Mutating a helical minibinder against translation machinery-associated protein 16

The target is translation machinery-associated protein 16 from Digenea, or possibly one domain of it. Its binding site is largely helical and mixes positively charged side chains with hydrophobic ones.

Target sequence: MKVLHPQSRKAGYARRHLHHELRVAKRQKQQVRKNKLLESKLQWFRDNFPEGRTHLTHEEQASLIERYLQRTVTVTEHSSVKSDMRSAYLQQQNEEYSACGLEVPDLTSKANVEHLLAWNDEPSRIPTIKMKTVKRLKKNTECNTTV

Starting minibinder, 76 residues: ESHMEMFNRVLNLMGKKRDLMQQLMDAIEELKNASDADRDAVISKVETLIYQILDTQSEINQTISGMQDLYVEAIV

Folding the sequences together gives this model.
């Protein structure tokens, strides 16, 4: 084992390089996790997009987003821990949709829908699918600070 | 390995790290009072404890990373 005295200049350079590599690896893992969540979202909208349509109106988009947020409510879970994690995530998405808005693929653009429907789960093609933030439609909303 | 087993492992590793940090503080105090004859041995003890703490922290980080992966798998 190579032992470096903490005060040496060589130990300082080695320590700084190791910290950089660890930060890069952590950032890469976080990006992989974000990509998995985005891929899952895009797969759902692609697979549940109404047949025969080129794009949706704002109201039709809102209805599909409501279905998305209810996608696993009735599923029987094999593990109470996984069920709790899933329920908490869905609750957070619902709150986000009502407050600041939920990031979803733009379903009101024909070109964007074409990109989404042609997508074959390739991570490299995800940037060709434009995302937008959509807020829940309300008849009588009292939320005035996040609109 | 289940989420609960990973959580318990993090708790155990945090306890181990706490114990090692106490030993490090004691060794640093010993170094302040070390004779010339004892100084190199106490320095070696301090260095060993530092590496053990770093290894324990690495195990904590790896276990937390695994818990984050499990969370993503549960919600996708």
């Amino acid at each position: 084992m190579k032992v470096l005295h903490p005060q040496s200049r060589k130990a300082g350079y080695a320590r700084r390089h190791l910290h950089h590599e660890l930060r890069v690896a952590k950032r890469q893992k976080q990006q992989v996790r974000k990509n998995k969540l985005l891929e899952s979202k895009l797969q759902w909208f692609r697979d549940n997009f109404p047949e025969g349509r080129t794009h949706l109106t704002h109201e039709e988009q809102a209805s599909l987003i409501e279905r998305y947020l209810q996608r696993t409510v009735t599923v029987t879970e094999h593990s109470s821990v996984k069920s709790d994690m899933r329920s908490a995530y869905l609750q957070q998405q619902n709150e986000e949709y009502s407050a600041c808005g939920l990031e979803v693929p733009d379903l009101t653009s024909k070109a964007n829908v074409e990109h989404l429907l042609a997508w074959n789960d390739e991570p490299s093609r995800i940037p060709t699918i434009k995302m937008k933030t959509v807020k829940r439609l309300k008849k009588n909303t009292e939320c005035n600070t996040t609109v | 390995e289940s989420h609960m087993e990973m959580f318990n492992r993090v708790l155990n590793l945090m306890g181990k790290k706490r114990d090692l940090m106490q030993q490090l503080m004691d060794a640093i105090e010993e170094l302040k009072n070390a004779s010339d004859a004892d100084r190199d041995a106490v320095i070696s003890k301090v260095e060993t404890l530092i590496y053990q703490i770093l290894d324990t922290q690495s195990e904590i980080n790896q276990t937390i990373s695994g818990m984050q992966d499990l969370y993503v798998e549960a919600i996708v």

At the outset, the end of the binder's second helix and its tail, Ser65 to Val76, meet the target from Lys29 to Ser40 and from Lys82 to Tyr89. Binder His3, on the first helix, rests against target Val81 and Met85. All structures and effects here come from computation, not experiment. Each design is made from, and compared with, the best so far, called the parent sequence.

Problem. What does Y51F+A74G, in the second helix, do?

Solution. Predicted affinity decreases, and the model cannot place the binder reliably. Binder Tyr51 has no steady contact in the parent sequence, whereas Ala74 nestles against target Lys82 and Met85 and makes a backbone hydrogen bond with Arg86. Glycine may cost packing and helix stability, though neither mutation is tested alone.

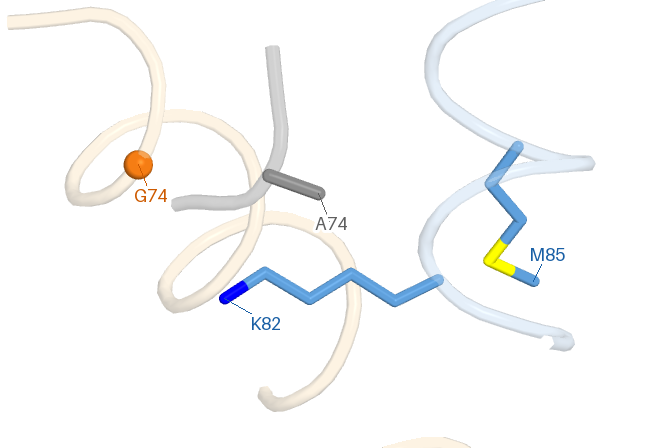
A74G beside target Lys82 and Met85, with the old side chain gray, the new one orange and target residues blue. These views use one predicted model apiece and draw its polar contacts as dashes; some don't hold up in repeat predictions, and the text doesn't count them.

Problem. How does S65G+A74L fare?

Solution. It is predicted to bind far worse, with no dependable pose. Binder Ser65 normally hydrogen bonds to target Lys29 and Arg33, and glycine lacks its hydroxyl. Leucine may also crowd the space that Ala74 fills.

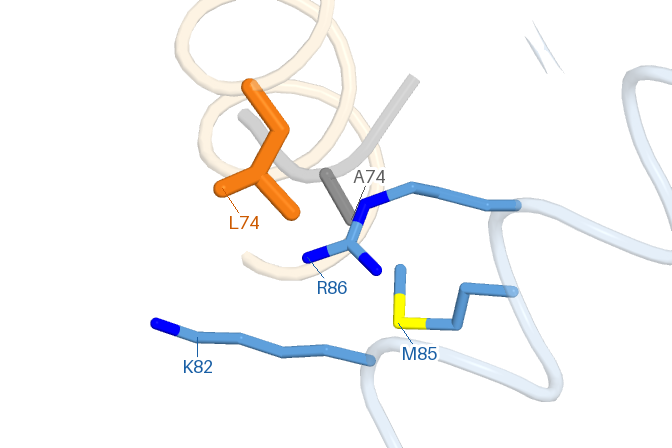
A74L with target Lys82, Met85 and Arg86.

Problem. What follows from Q68D, late in the second helix?

Solution. The predicted effect is strongly negative. Binder Gln68 lies along target Arg33 and hydrogen bonds to it. Aspartate offers a complementary charge, but it is shorter and less favorable in a helix, which may be why no clear binding arrangement emerges.

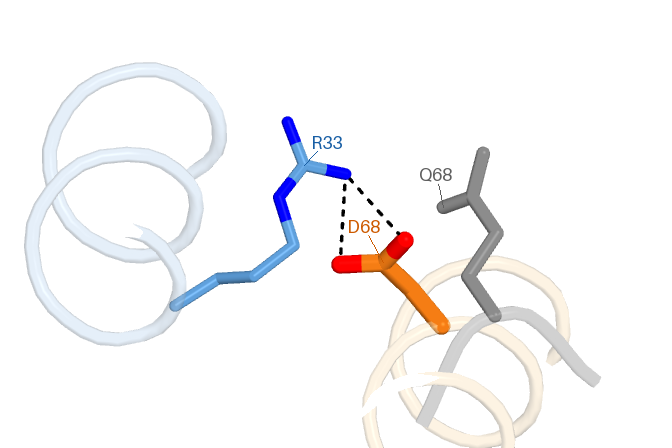
Q68D next to target Arg33.

Problem. One residue along, what does D69W do?

Solution. Predicted affinity decreases sharply, and the binder's placement becomes uncertain. Binder Asp69 forms a salt bridge with target Arg33, which a bulky, neutral ring cannot replace. The charge pair probably matters.

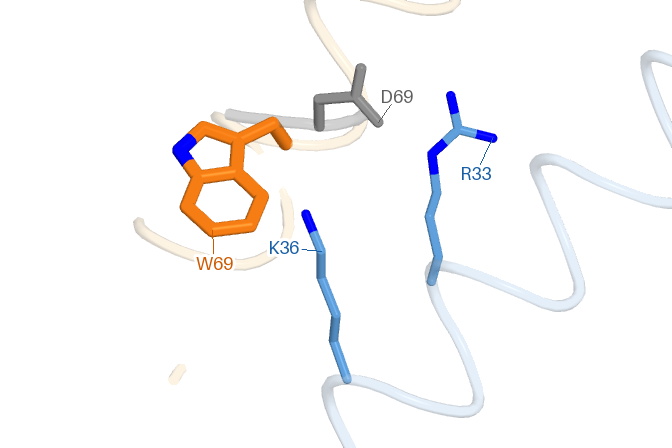
D69W, overlaid on the earlier pose, with target Arg33 and Lys36.

Problem. Does Q68M+A74Q help or hurt?

Solution. It is expected to hurt greatly. Methionine lacks the amide with which binder Gln68 bonds to target Arg33, and glutamine adds polar bulk near target Met85. With no trustworthy pose, either could be responsible.

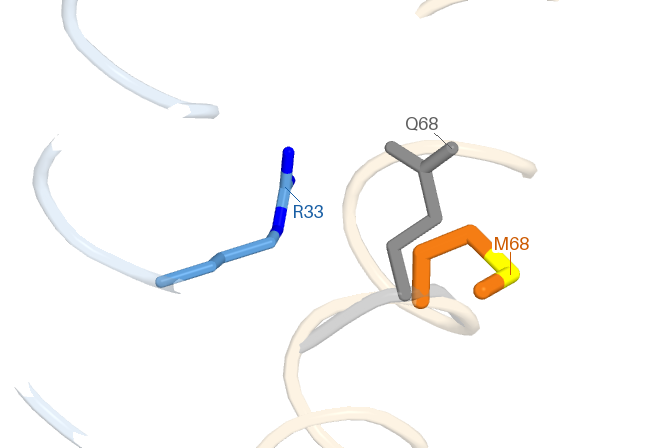
Q68M, superimposed on the earlier pose, beside target Arg33.

Problem. What is the effect of A74W alone?

Solution. The design is predicted to bind worse and has no settled pose. The spot beside target Lys82 and Met85 seems to suit alanine's methyl group better than a large ring. The steeper losses with leucine and glutamine may owe something to their accompanying mutations.

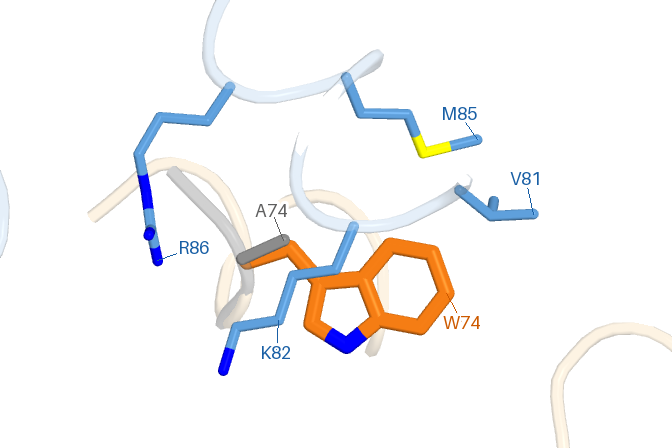
A74W among target Val81, Lys82, Met85 and Arg86.

Problem. How does V72I, near the end of the second helix, compare?

Solution. Predicted affinity is essentially unchanged. Isoleucine touches target Arg33, Lys36 and Leu37 just as valine does, so the extra carbon appears tolerated but unneeded. The starting design remains the parent sequence.

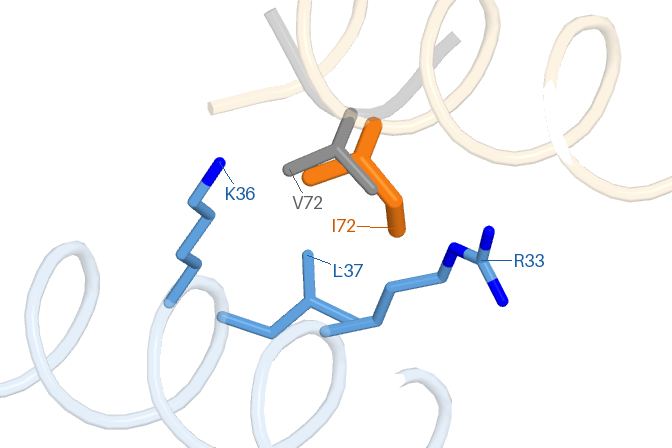
V72I with target Arg33, Lys36 and Leu37.

Problem. What happens when L54D+L70Y replaces two leucines of the second helix?

Solution. Predicted affinity increases, and this design becomes the parent sequence. Neither leucine has a steady target contact. Binder Asp54 now reaches target Arg15 and His19, forming a salt bridge with the arginine, while binder Tyr70 lies against target Lys82 and Met85. Binder Asp55 also pairs with Arg15, although binder Ile75 loses touch with Met85. Charge pairing and aromatic packing are both plausible contributors, and their shares cannot be separated here.

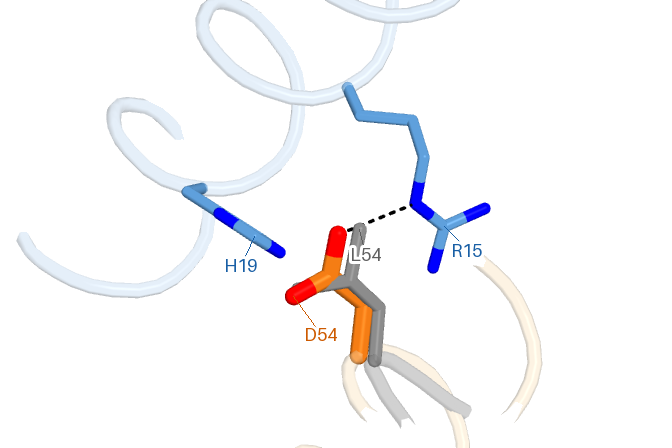
L54D with target Arg15 and His19, the old binder overlaid on the new pose.

Problem. What does D69W do in this new parent sequence?

Solution. Again the predicted effect is strongly negative, with no reliable pose. Binder Asp69 here bridges both target Lys29 and Arg33, and the added contacts elsewhere apparently cannot make up for its removal.

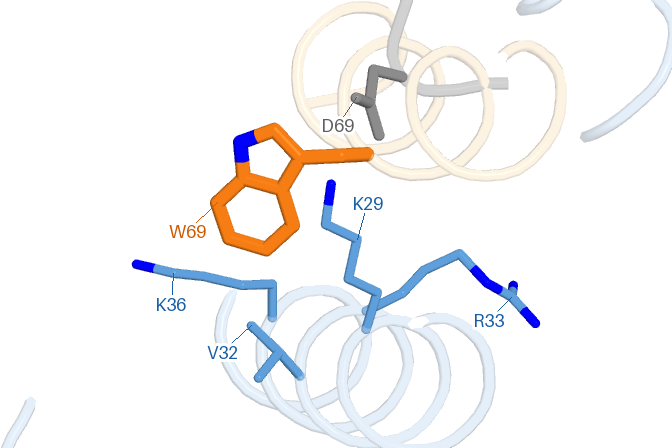
D69W near target Lys29, Val32, Arg33 and Lys36.

Problem. How does Q23E+G66E, one mutation in each helix, fare?

Solution. The predicted effect is neutral, and neither mutation is kept. Neither position contacts the target steadily before or after, so the extra negative charges seem to lack partners. Binder Asp55 loses its salt bridge to target Arg15 without evident cost.

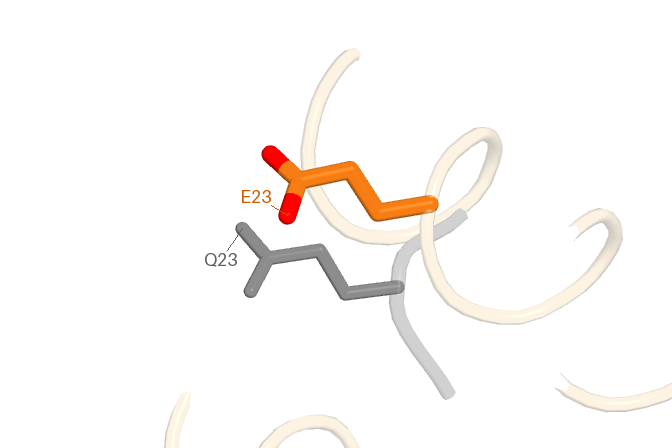
Q23E, with no target residue close enough to draw.

Problem. What comes of I43L+S58E, both in the second helix?

Solution. The design is predicted to bind much worse, and its position on the target is unresolved. In the parent sequence, binder Ile43 has no steady target contact and Ser58 only grazes target Leu22. Glutamate may sit poorly beside that hydrophobic residue, or I43L may disturb the binder's own fold.

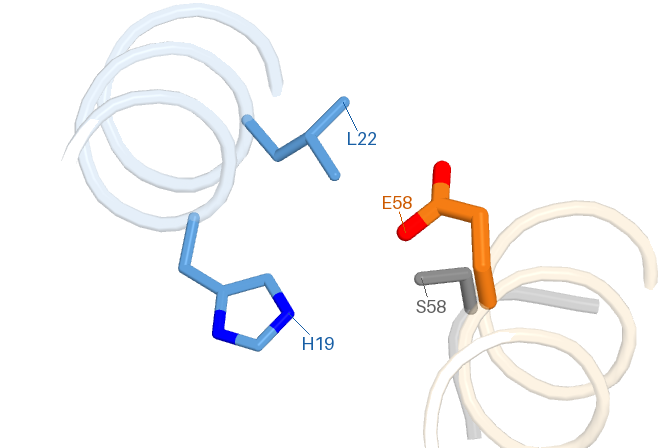
S58E, laid over the earlier pose, with target His19 and Leu22.

Problem. Does Q68E+Y70K help or hurt?

Solution. It is expected to hurt badly, leaving no credible pose. Glutamate keeps the length of binder Gln68 but changes the group presented to target Arg33. Lysine replaces the ring resting on target Lys82 and Met85 with a charge that Lys82 may repel. Either or both could account for the loss.

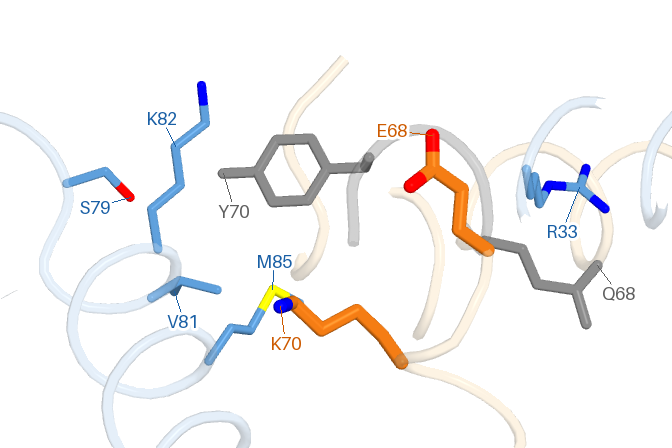
Q68E+Y70K, overlaid on the earlier pose, with target Arg33, Lys82 and Met85.

Problem. What about Q68Y+Y71I?

Solution. Predicted affinity decreases steeply, and the complex cannot be modelled with confidence. Tyrosine may not fit along target Arg33 as binder Gln68 does, and isoleucine may cover target Met85 less well than binder Tyr71.

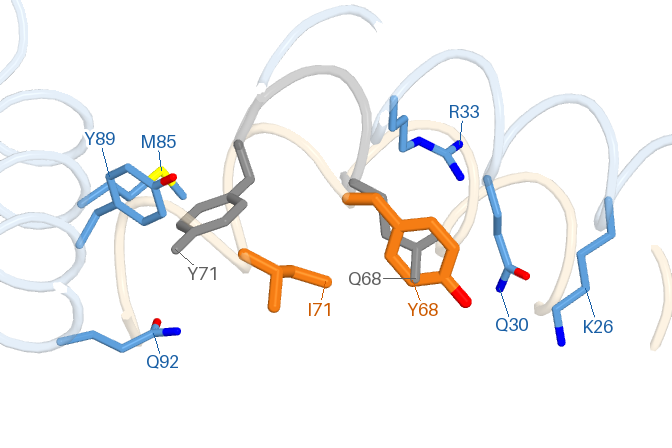
Q68Y+Y71I, superimposed on the earlier pose, near target Gln30, Arg33, Met85 and Tyr89.

Problem. What does E47W, earlier in the second helix, do?

Solution. The design is predicted to bind better, so E47W joins the parent sequence. Binder Glu47 only brushes target Ser8, whereas tryptophan settles against it, and binder Ile75 regains its contact with target Met85. The broad ring probably offers more packing surface near the target's amino terminus.

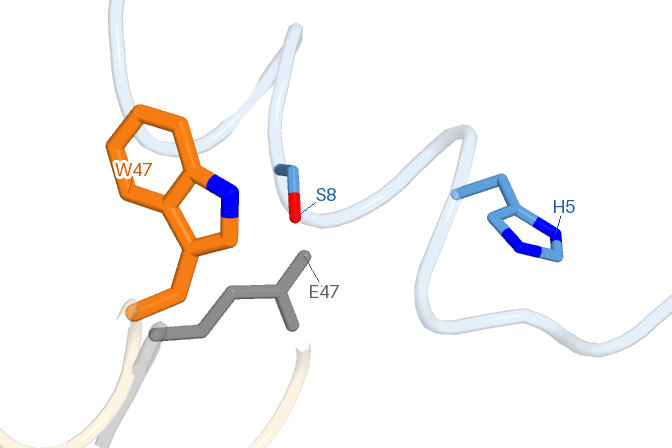
E47W beside target His5 and Ser8.

Problem. How does H3M+S58I, which alters both helices, compare?

Solution. Predicted affinity increases greatly, and both mutations are carried forward. Where binder Ser58 hardly reaches target Leu22, isoleucine fits against Leu18, His19 and Leu22, a natural match for a leucine-rich patch. In the first helix, binder His3 touches target Val81, while Met3 meets Met85 instead. Better hydrophobic packing is a likely explanation, but neither mutation can take sole credit.

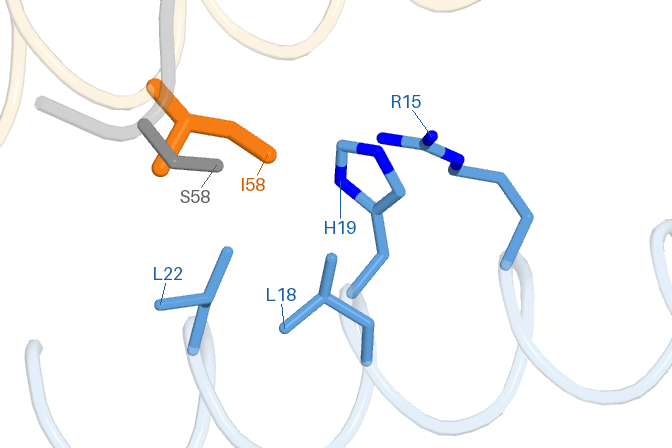
S58I with target Arg15, Leu18, His19 and Leu22.

Problem. What is the effect of D54M?

Solution. The predicted effect is strongly negative. Binder Asp54 has a salt bridge to target Arg15 and both touches and hydrogen bonds to His19, whereas methionine merely leans on Arg15. Binder Ile58 also loses target Leu18 and His19, and binder Tyr51 loses a hydrogen bond to the backbone of target Pro6. Aspartate's polar bonds thus appear to hold this stretch of helix in place for its neighbors.

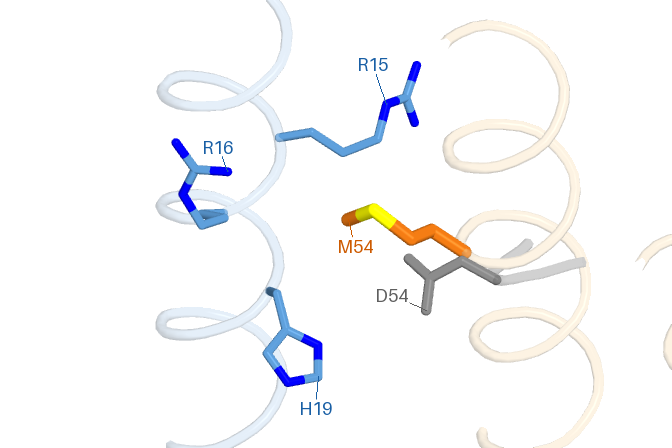
D54M near target Arg15, Arg16 and His19.

Problem. Does I58H+S65Q help or hurt?

Solution. It is expected to hurt. Binder His58 hydrogen bonds to target His19 and still touches Leu22, but gives up Leu18. Binder Gln65 reaches target Lys26 and keeps the backbone hydrogen bond with Arg33, but lacks serine's side-chain bond to it. Elsewhere, binder Trp47 loses target Gln7, and binder Tyr51 trades target Pro6 for Ala11. The new contacts seem not to repay those surrendered.

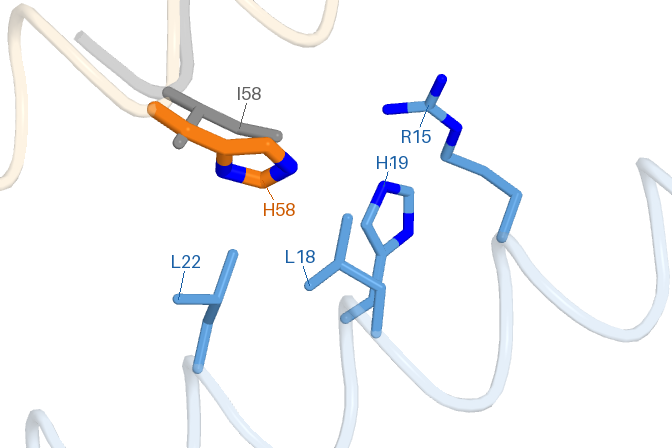
I58H among target Arg15, Leu18, His19 and Leu22.

Problem. What follows from W47Y?

Solution. Predicted affinity stays about level, and the parent sequence keeps tryptophan. Binder Trp47 by now rests on target Pro6 and Gln7, while tyrosine only skims Ser8. The contacts do not explain the tie.

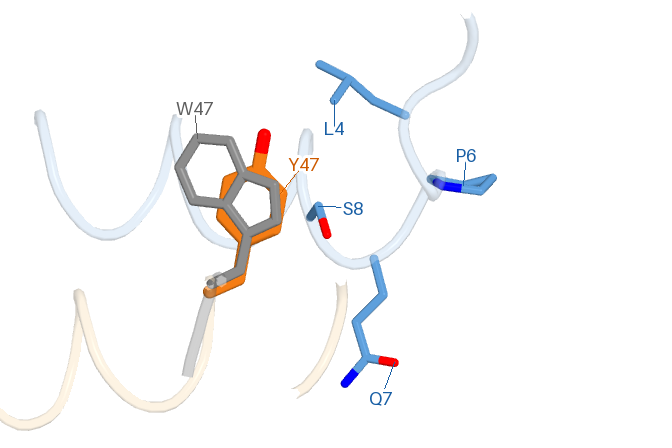
W47Y with target Leu4, Pro6, Gln7 and Ser8.

The best design overall carries H3M+E47W+L54D+S58I+L70Y. Its interface is confidently modelled, and it is predicted to bind far better than the start.

Final sequence: ESMMEMFNRVLNLMGKKRDLMQQLMDAIEELKNASDADRDAVISKVWTLIYQIDDTQIEINQTISGMQDYYVEAIV

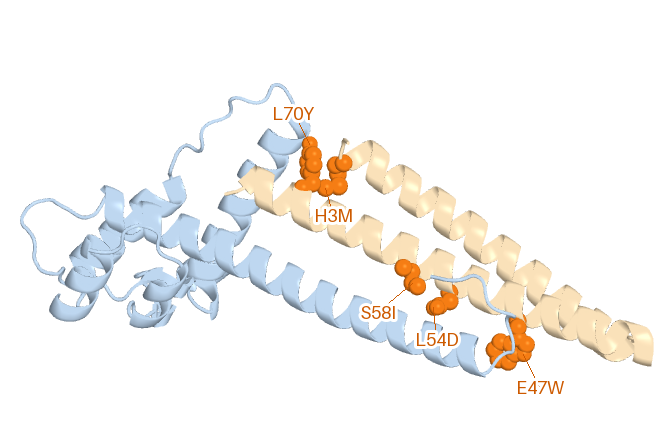
The final complex, with the target pale blue, the binder pale orange and side chains that differ from the start as orange spheres.

Against this target, the predictions favor a long helix that places acids directly opposite basic residues. Binder Asp54 pairs with target Arg15, and binder Asp69 with target Lys29 and Arg33, and both are costly to replace with the hydrophobic residues tried. Binder Asp55 and Glu73 add salt bridges to target Arg15 and Lys36, respectively. Target Arg33 also appears to want the neutral hydrogen bonding of binder Ser65 and especially Gln68.

For packing, the favored binder has a branched hydrophobic residue at 58, facing target Leu18 and Leu22, tryptophan or tyrosine at 47, and valine or isoleucine at 72. Binder Met3, Tyr70, Tyr71, Ala74 and Ile75 surround target Met85, while binder Tyr51 meets target Pro6 and binder Val76 covers target Leu37. The preferences at 3, 58, 65, 70 and 71 are less certain because they rest on paired mutations.

The predictions argue against bulk at binder position 74, shortening Gln68 to aspartate and giving up the acid at 54 or 69. More tentatively, they disfavor glycine at 65 or 74, glutamate or histidine at 58 and lysine at 70.